# Designing a minibinder for a Sphingomonas head-tail adaptor protein

The target is a head-tail adaptor protein from Sphingomonas.

Target sequence: MVGSFRFYPNRTIVSGLTGRTVATKAYATNNAVSVAGWAAGALSTLRVGQWLTIGAQLLRITEAAAVADANGRVTVRFEPALRADFAAGTAVEFARPFGVFRLATTDSPAYTLDPDRIADFGTIEAREVV

Starting binder: SRFDELLKKLPEDVQEMFQNMKDQLLALAPNFVDSQGNPIQSAVDANKAQIESEAAFYLAELDSEEEKRNLRELRDALIEELEEMVEAASSQ

Predicted complex (target, then binder):
């Protein structure tokens, strides 16, 4: 039996953004969210291929506004689609994005593995836990 | 340019972030001035603050004092380029 673990993508493109939150409620199956926390008119620093986390779901940016709007918000599009609803105020993690995964044998975690310590084990099949 | 020379002295993830910020600033430079050609100082200041914030993040991540010095110089070079973009837009 294998438990769940956090996976922090190595060599990911990230931003040093903190304090970002879901601006308006986001729904499962959506591929976009409005994110708050910028000053109005500030560059977003976001780019295609960058990782982020909402809840425990790891997401990859497919499109993001280059500039925050008048309310300090940036619309971010990503893949895969959200697997849960997220209330306004839910944290959006850009600086240390992660996902929670399990090996393809169980969803009953007894521990969390550090993904950075799995390097050089050959091919490992994992499924994101949401 | 000074920005380009400094960029090459830093880890690849830092290079990609600062190049991305420069590209975003270049695309948005016309928005730093009003219809009269005057700088919109709140927009300029917000972007300086964003550059400072990203630099602070990477400064905390770097171990080498030489790399930290290079990053501070890169931060300052990008802020200088922002100021040059504003001046160029104001002269239109």
């Amino acid at each position: 039996m294998v438990g769940s673990f956090r996976f922090y993508p190595n060599r990911t493109i990230v931003s040093g953004l903190t304090g970002r939150t879901v601006a308006t409620k986001a729904y499962a199956t959506n591929n976009a969210v409005s994110v708050a926390g910028w000053a109005a008119g500030a560059l977003s620093t976001l780019r295609v291929g960058q990782w982020l986390t909402i809840g425990a779901q790891l997401l990859r940016i497919t499109e993001a506004a280059a500039v925050a709007d008048a309310n300090g918000r940036v619309t971010v599009r990503f893949e895969p689609a959200l697997r849960a609803d997220f209330a306004a105020g839910t944290a959006v993690e850009f600086a240390r994005p992660f996902g929670v995964f399990r090996l393809a044998t169980t969803d009953s975690p007894a521990y969390t593995l550090d993904p950075d310590r799995i390097a050089d084990f050959g091919t490992i099949e994992a499924r994101e836990v949401v | 340019s000074r920005f380009d020379e400094l960029l090459k002295k830093l880890p690849e993830d830092v290079q990609e972030m600062f190049q991305n910020m420069k590209d975003q600033l270049l695309a948005l430079a016309p928005n730093f001035v009003d219809s009269q050609g005057n700088p919109i100082q709140s927009a300029v200041d917000a972007n300086k603050a964003q550059i400072e914030s990203e630099a602070a993040f990477y400064l905390a991540e770097l171990d080498s004092e030489e790399e930290k010095r290079n990053l501070r110089e890169l931060r300052d070079a990008l802020i200088e380029e922002l100021e040059e973009m504003v001046e160029a837009a104001s002269s239109q």

All structures and binding effects here are computed predictions, not experimental measurements.

## Variant 1

Q: What does Q24→M do in helix 2 of the starting binder, our initial template?

A: Predicted binding is weaker. Both side chains touch target L43, T45 and A66, but only glutamine hydrogen-bonds to S44 and the backbone of T45 and L46. Binder M21, N47 and Q50 also lose their packing against target L43. This loop seems to need a polar partner.

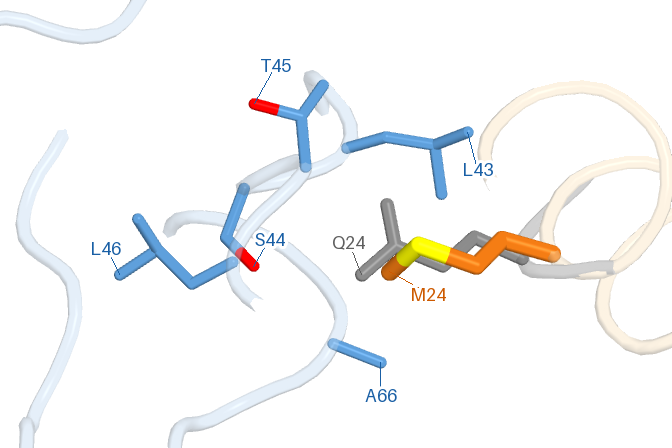
Q24→M beside target L43–L46 and A66, with the old side chain gray, the new one orange and target residues blue. The close-ups each come from a single predicted structure, whose polar contacts are dashed; a bond that most other predictions lack is treated as absent in the text.

## Variant 2

Q: How does M21→R/F57→M, spanning helices 2 and 3, fare?

A: It greatly underperforms in silico, with no reliable placement. In the template, M21 rests against target L43 and T45, and F57 against target V14 and G16. Burying a charge, removing a ring, or both could be responsible.

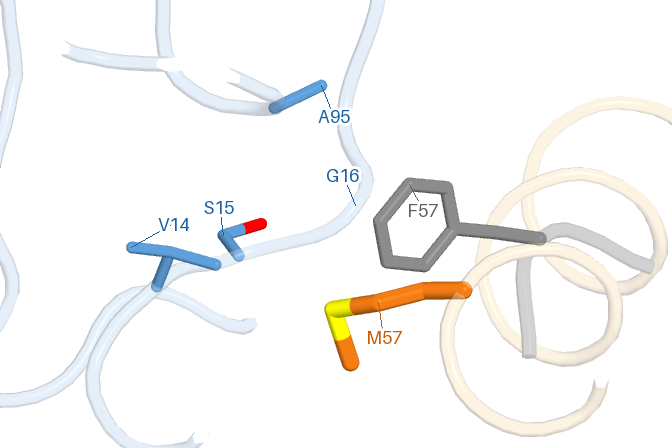
F57→M near target V14, G16 and A95.

## Variant 3

Q: What follows from Q50→K/F57→R in helix 3?

A: The predicted effect is strongly negative, and the binding mode is uncertain. Template Q50 lies against target L43 and T45. Positive charges may suit neither that patch nor the uncharged surface under binder F57.

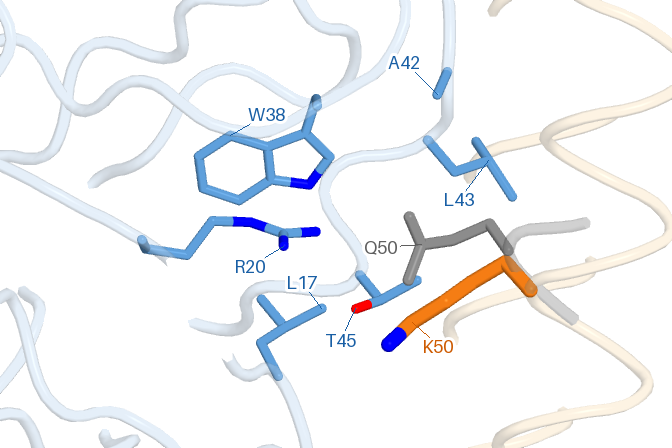
Q50→K near target R20, L43 and T45.

## Variant 4

Q: What about S53→R/F57→M, also in helix 3?

A: Predicted binding is much weaker, without a dependable pose. Template S53 only grazes target G16. Arginine may fit poorly there, or the binder may miss its F57 ring.

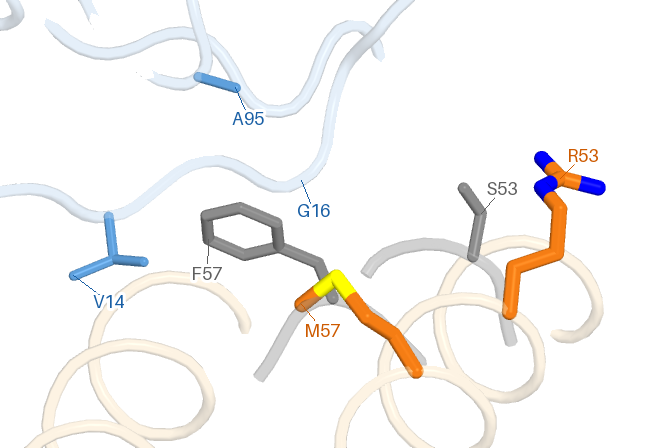
S53→R/F57→M near target V14, G16 and A95.

## Variant 5

Q: How does E16→D/N20→I in helix 2 compare?

A: It underperforms in silico. Binder I20 still touches target R47 but lacks the amide that bonded to the T45 backbone, a plausible cost. Binder residue 16 brushes target T12 instead of R47, and binder F57 loses target V14.

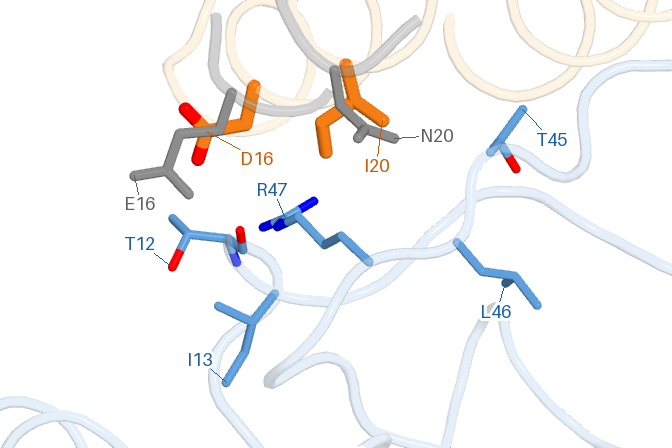
E16→D/N20→I near target T12, T45 and R47.

## Variant 6

Q: What happens with M17→W/F57→Y?

A: The pair is predicted to be highly deleterious, and the binder cannot be placed confidently. Template M17, in helix 2, sits against target S15. Tryptophan's bulk or tyrosine's added hydroxyl may disturb the fit along target V14–G16.

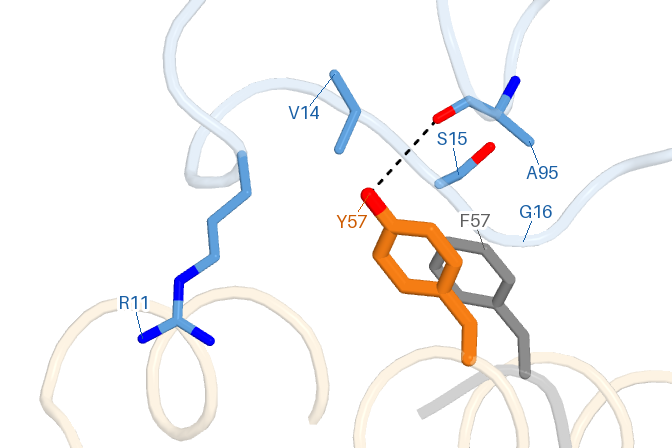
F57→Y near target V14, S15 and G16.

## Variant 7

Q: What does M21→F/L28→M do in helix 2?

A: The predicted effect is negative. Binder F21 keeps target L43 and T45, while binder M28 trades target V67 for L43 and A66. Target L43 gains binder F32 but loses packing from binder Q24 and N47, and binder M17 leaves target S15. The rearranged packing appears less favorable.

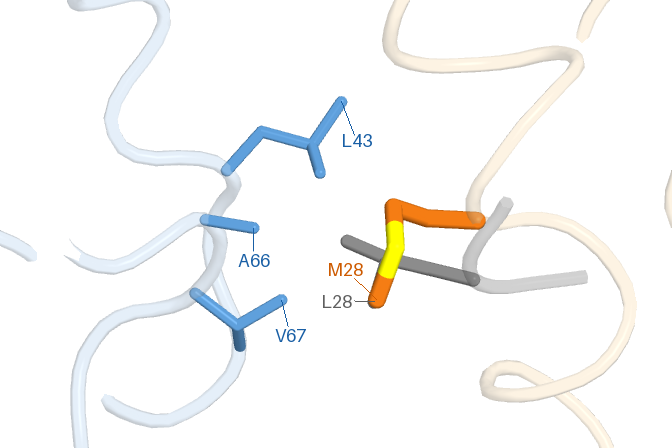
L28→M near target L43, A66 and V67.

## Variant 8

Q: And L28→M/S53→Y?

A: Predicted binding is far weaker. The mutations alter sites facing target V67 and G16. Tyrosine might crowd the G16 loop, but without a trustworthy pose the cause stays open.

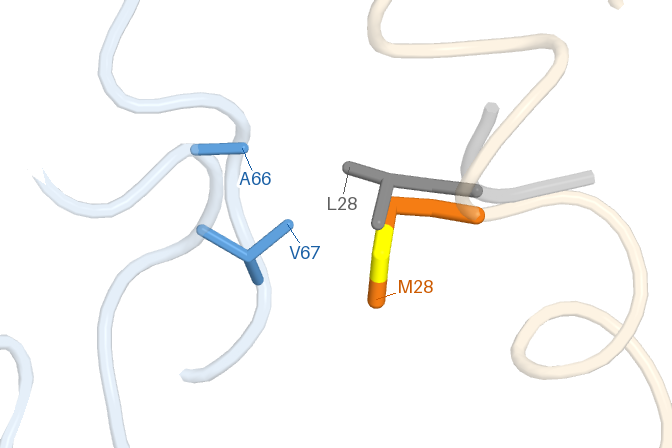
L28→M near target A66 and V67.

## Variant 9

Q: What is the effect of A43→K in helix 3?

A: It is predicted to be neutral, so the template stays. Neither side chain makes a lasting target contact.

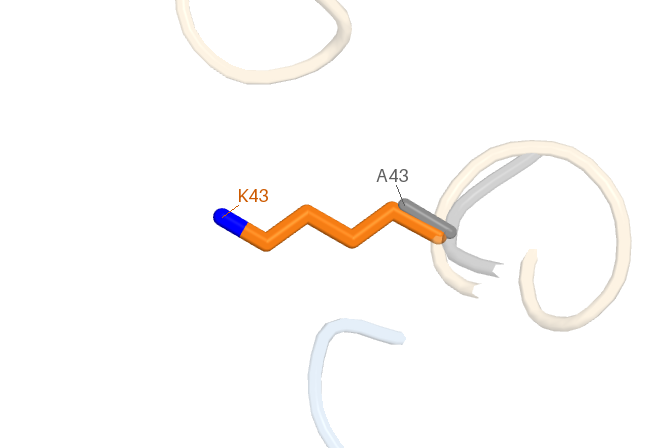
A43→K, with no target residue close enough to draw.

## Variant 10

Q: How does K8→P/L28→Q fare?

A: It outperforms in silico and becomes the template. Binder position 8, in helix 1, has no consistent target contact before or after, and Q28 touches target V67 as leucine did. Elsewhere, binder Q50 gains a hydrogen bond to target R20. That may help, but contacts at the mutated sites do not explain the gain.

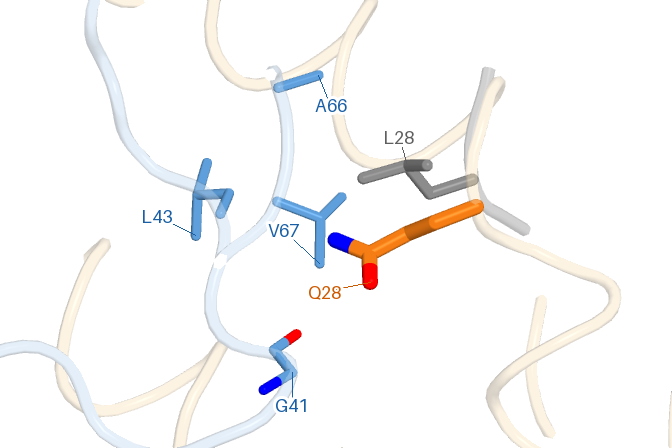
L28→Q near target L43, A66 and V67.

## Variant 11

Q: What does N20→D/N47→L do to this template?

A: The predicted effect is sharply negative, leaving the pose unresolved. Template N20 hydrogen-bonds to the backbone of target T45, and N47, in helix 3, to that of target G41 and L43. Aspartate's side chain normally cannot donate hydrogen bonds and leucine's forms none, so either could loosen these anchors.

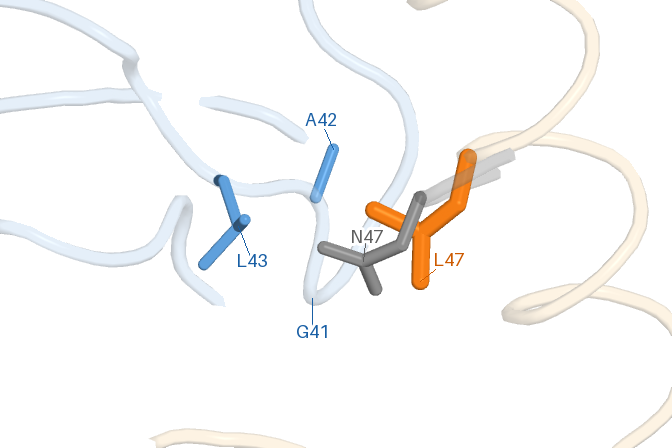
N47→L near target G41, A42 and L43.

## Variant 12

Q: What comes of N20→Y/A43→F?

A: Predicted binding is stronger, and both mutations carry forward. Binder Y20 lies against target T45 and R47, bonding to the backbone of L46 instead of T45. Binder F43 covers target A40 and G41, which neither alanine nor lysine engaged, and binder S53 gains a bond to the target G16 backbone.

Together these gains apparently outweigh the losses: binder E16's hydrogen bond and salt bridge with target R47, and binder Q24's bond to target S44.

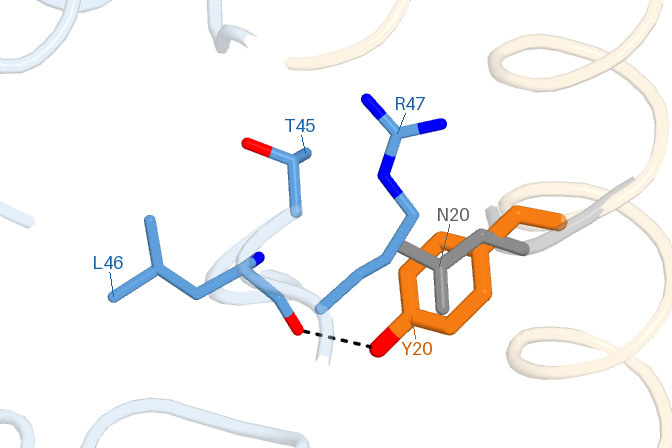
N20→Y near target T45, L46 and R47.

## Variant 13

Q: How does E16→D/A46→W compare?

A: It underperforms badly in silico, with no credible docking. Template E16 only skims target R47, whereas A46, in helix 3, nestles against target A42. Tryptophan may be too large there, though its effect is not isolated.

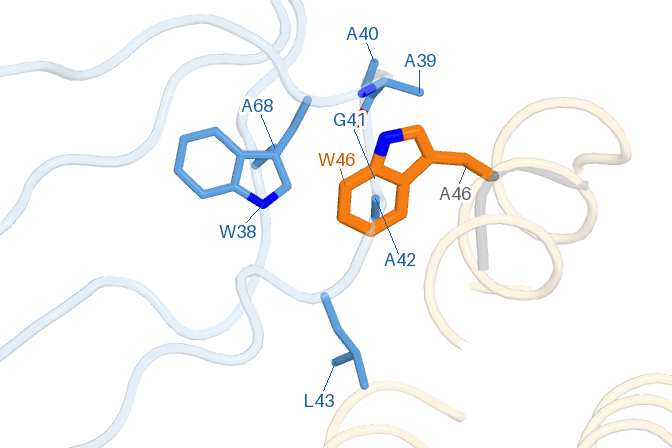
A46→W laid onto the earlier design's pose, near target W38–L43.

## Variant 14

Q: What about M21→L/N47→A?

A: It is predicted to be severely deleterious, and its placement is uncertain. Alanine cannot reproduce binder N47's side-chain bonds to target G41 and L43, and branched leucine may fit target L43 and T45 less well than flexible methionine.

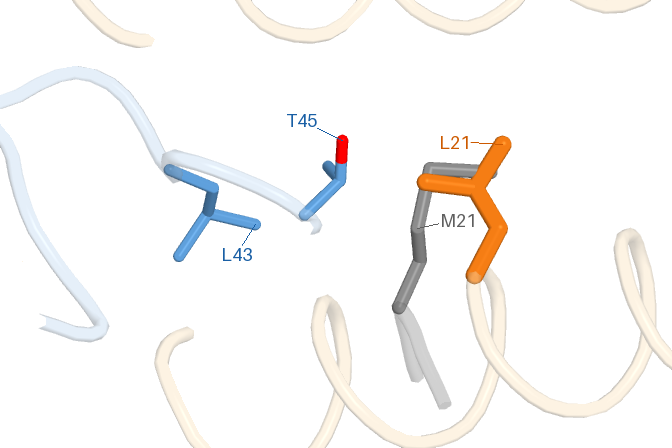
M21→L near target L43 and T45.

## Variant 15

Q: What does E12→Q do in helix 2?

A: Predicted binding is essentially unchanged, and the template is retained. Neither residue steadily engages the target.

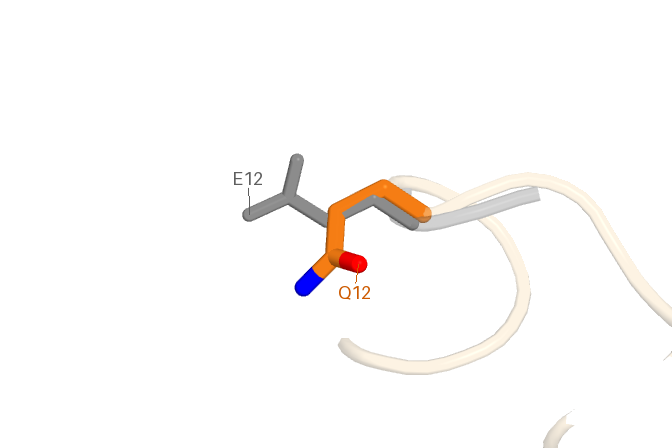
E12→Q, with no target residue near enough to show.

## Variant 16

Q: What follows from S53→E?

A: The mutation is predicted to be beneficial and joins the template. Serine bonded to the target G16 backbone; glutamate instead touches target L17, bonds to the T18 backbone and forms a salt bridge with R20. Binder Q50 also regains its bond to target R20. Complementary charge probably helps, consistent with the poor showing of pairs containing arginine or tyrosine here.

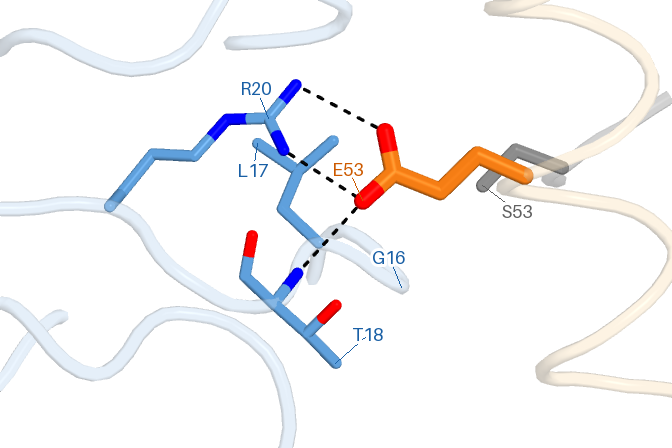
S53→E near target G16, L17, T18 and R20.

## What this target wants from a binder

The best design is variant 16, carrying K8→P/N20→Y/L28→Q/A43→F/S53→E. It far outperforms the start in silico, with a confidently modelled interface.

Final binder: SRFDELLPKLPEDVQEMFQYMKDQLLAQAPNFVDSQGNPIQSFVDANKAQIEEEAAFYLAELDSEEEKRNLRELRDALIEELEEMVEAASSQ

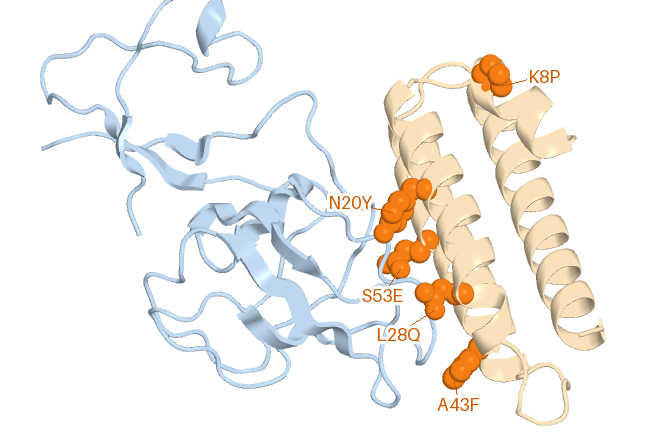
The final complex, with the target pale blue, the binder pale orange and side chains that differ from the start as orange spheres.

The predictions favor helices 2 and 3 lying across the target's loops and hydrogen-bonding to their backbone. On the binder, that means an amide at 47 for target G41 and L43, tyrosine at 20 for target L46, and glutamate at 53 for target T18 and the charge of R20. Binder Q50 also bonds to target R20, and binder E54, never varied, to target G16 and T45. Glutamine is preferred to methionine at binder position 24, although its initial hydrogen bonds are absent from the final model.

For packing, the predictions favor binder methionines at 17 and 21 against target S15, L43 and T45, a small residue at binder 46 against target A42, and phenylalanines at binder 43 and 57 over target G41 and G16.

They disfavor stripping the amide from binder 24 or 47, replacing F57, adding bulk at 17, 21 or 46, and placing positive charge at 21, 50 or 53. Most of this evidence comes from paired mutations, so individual contributions remain inferences.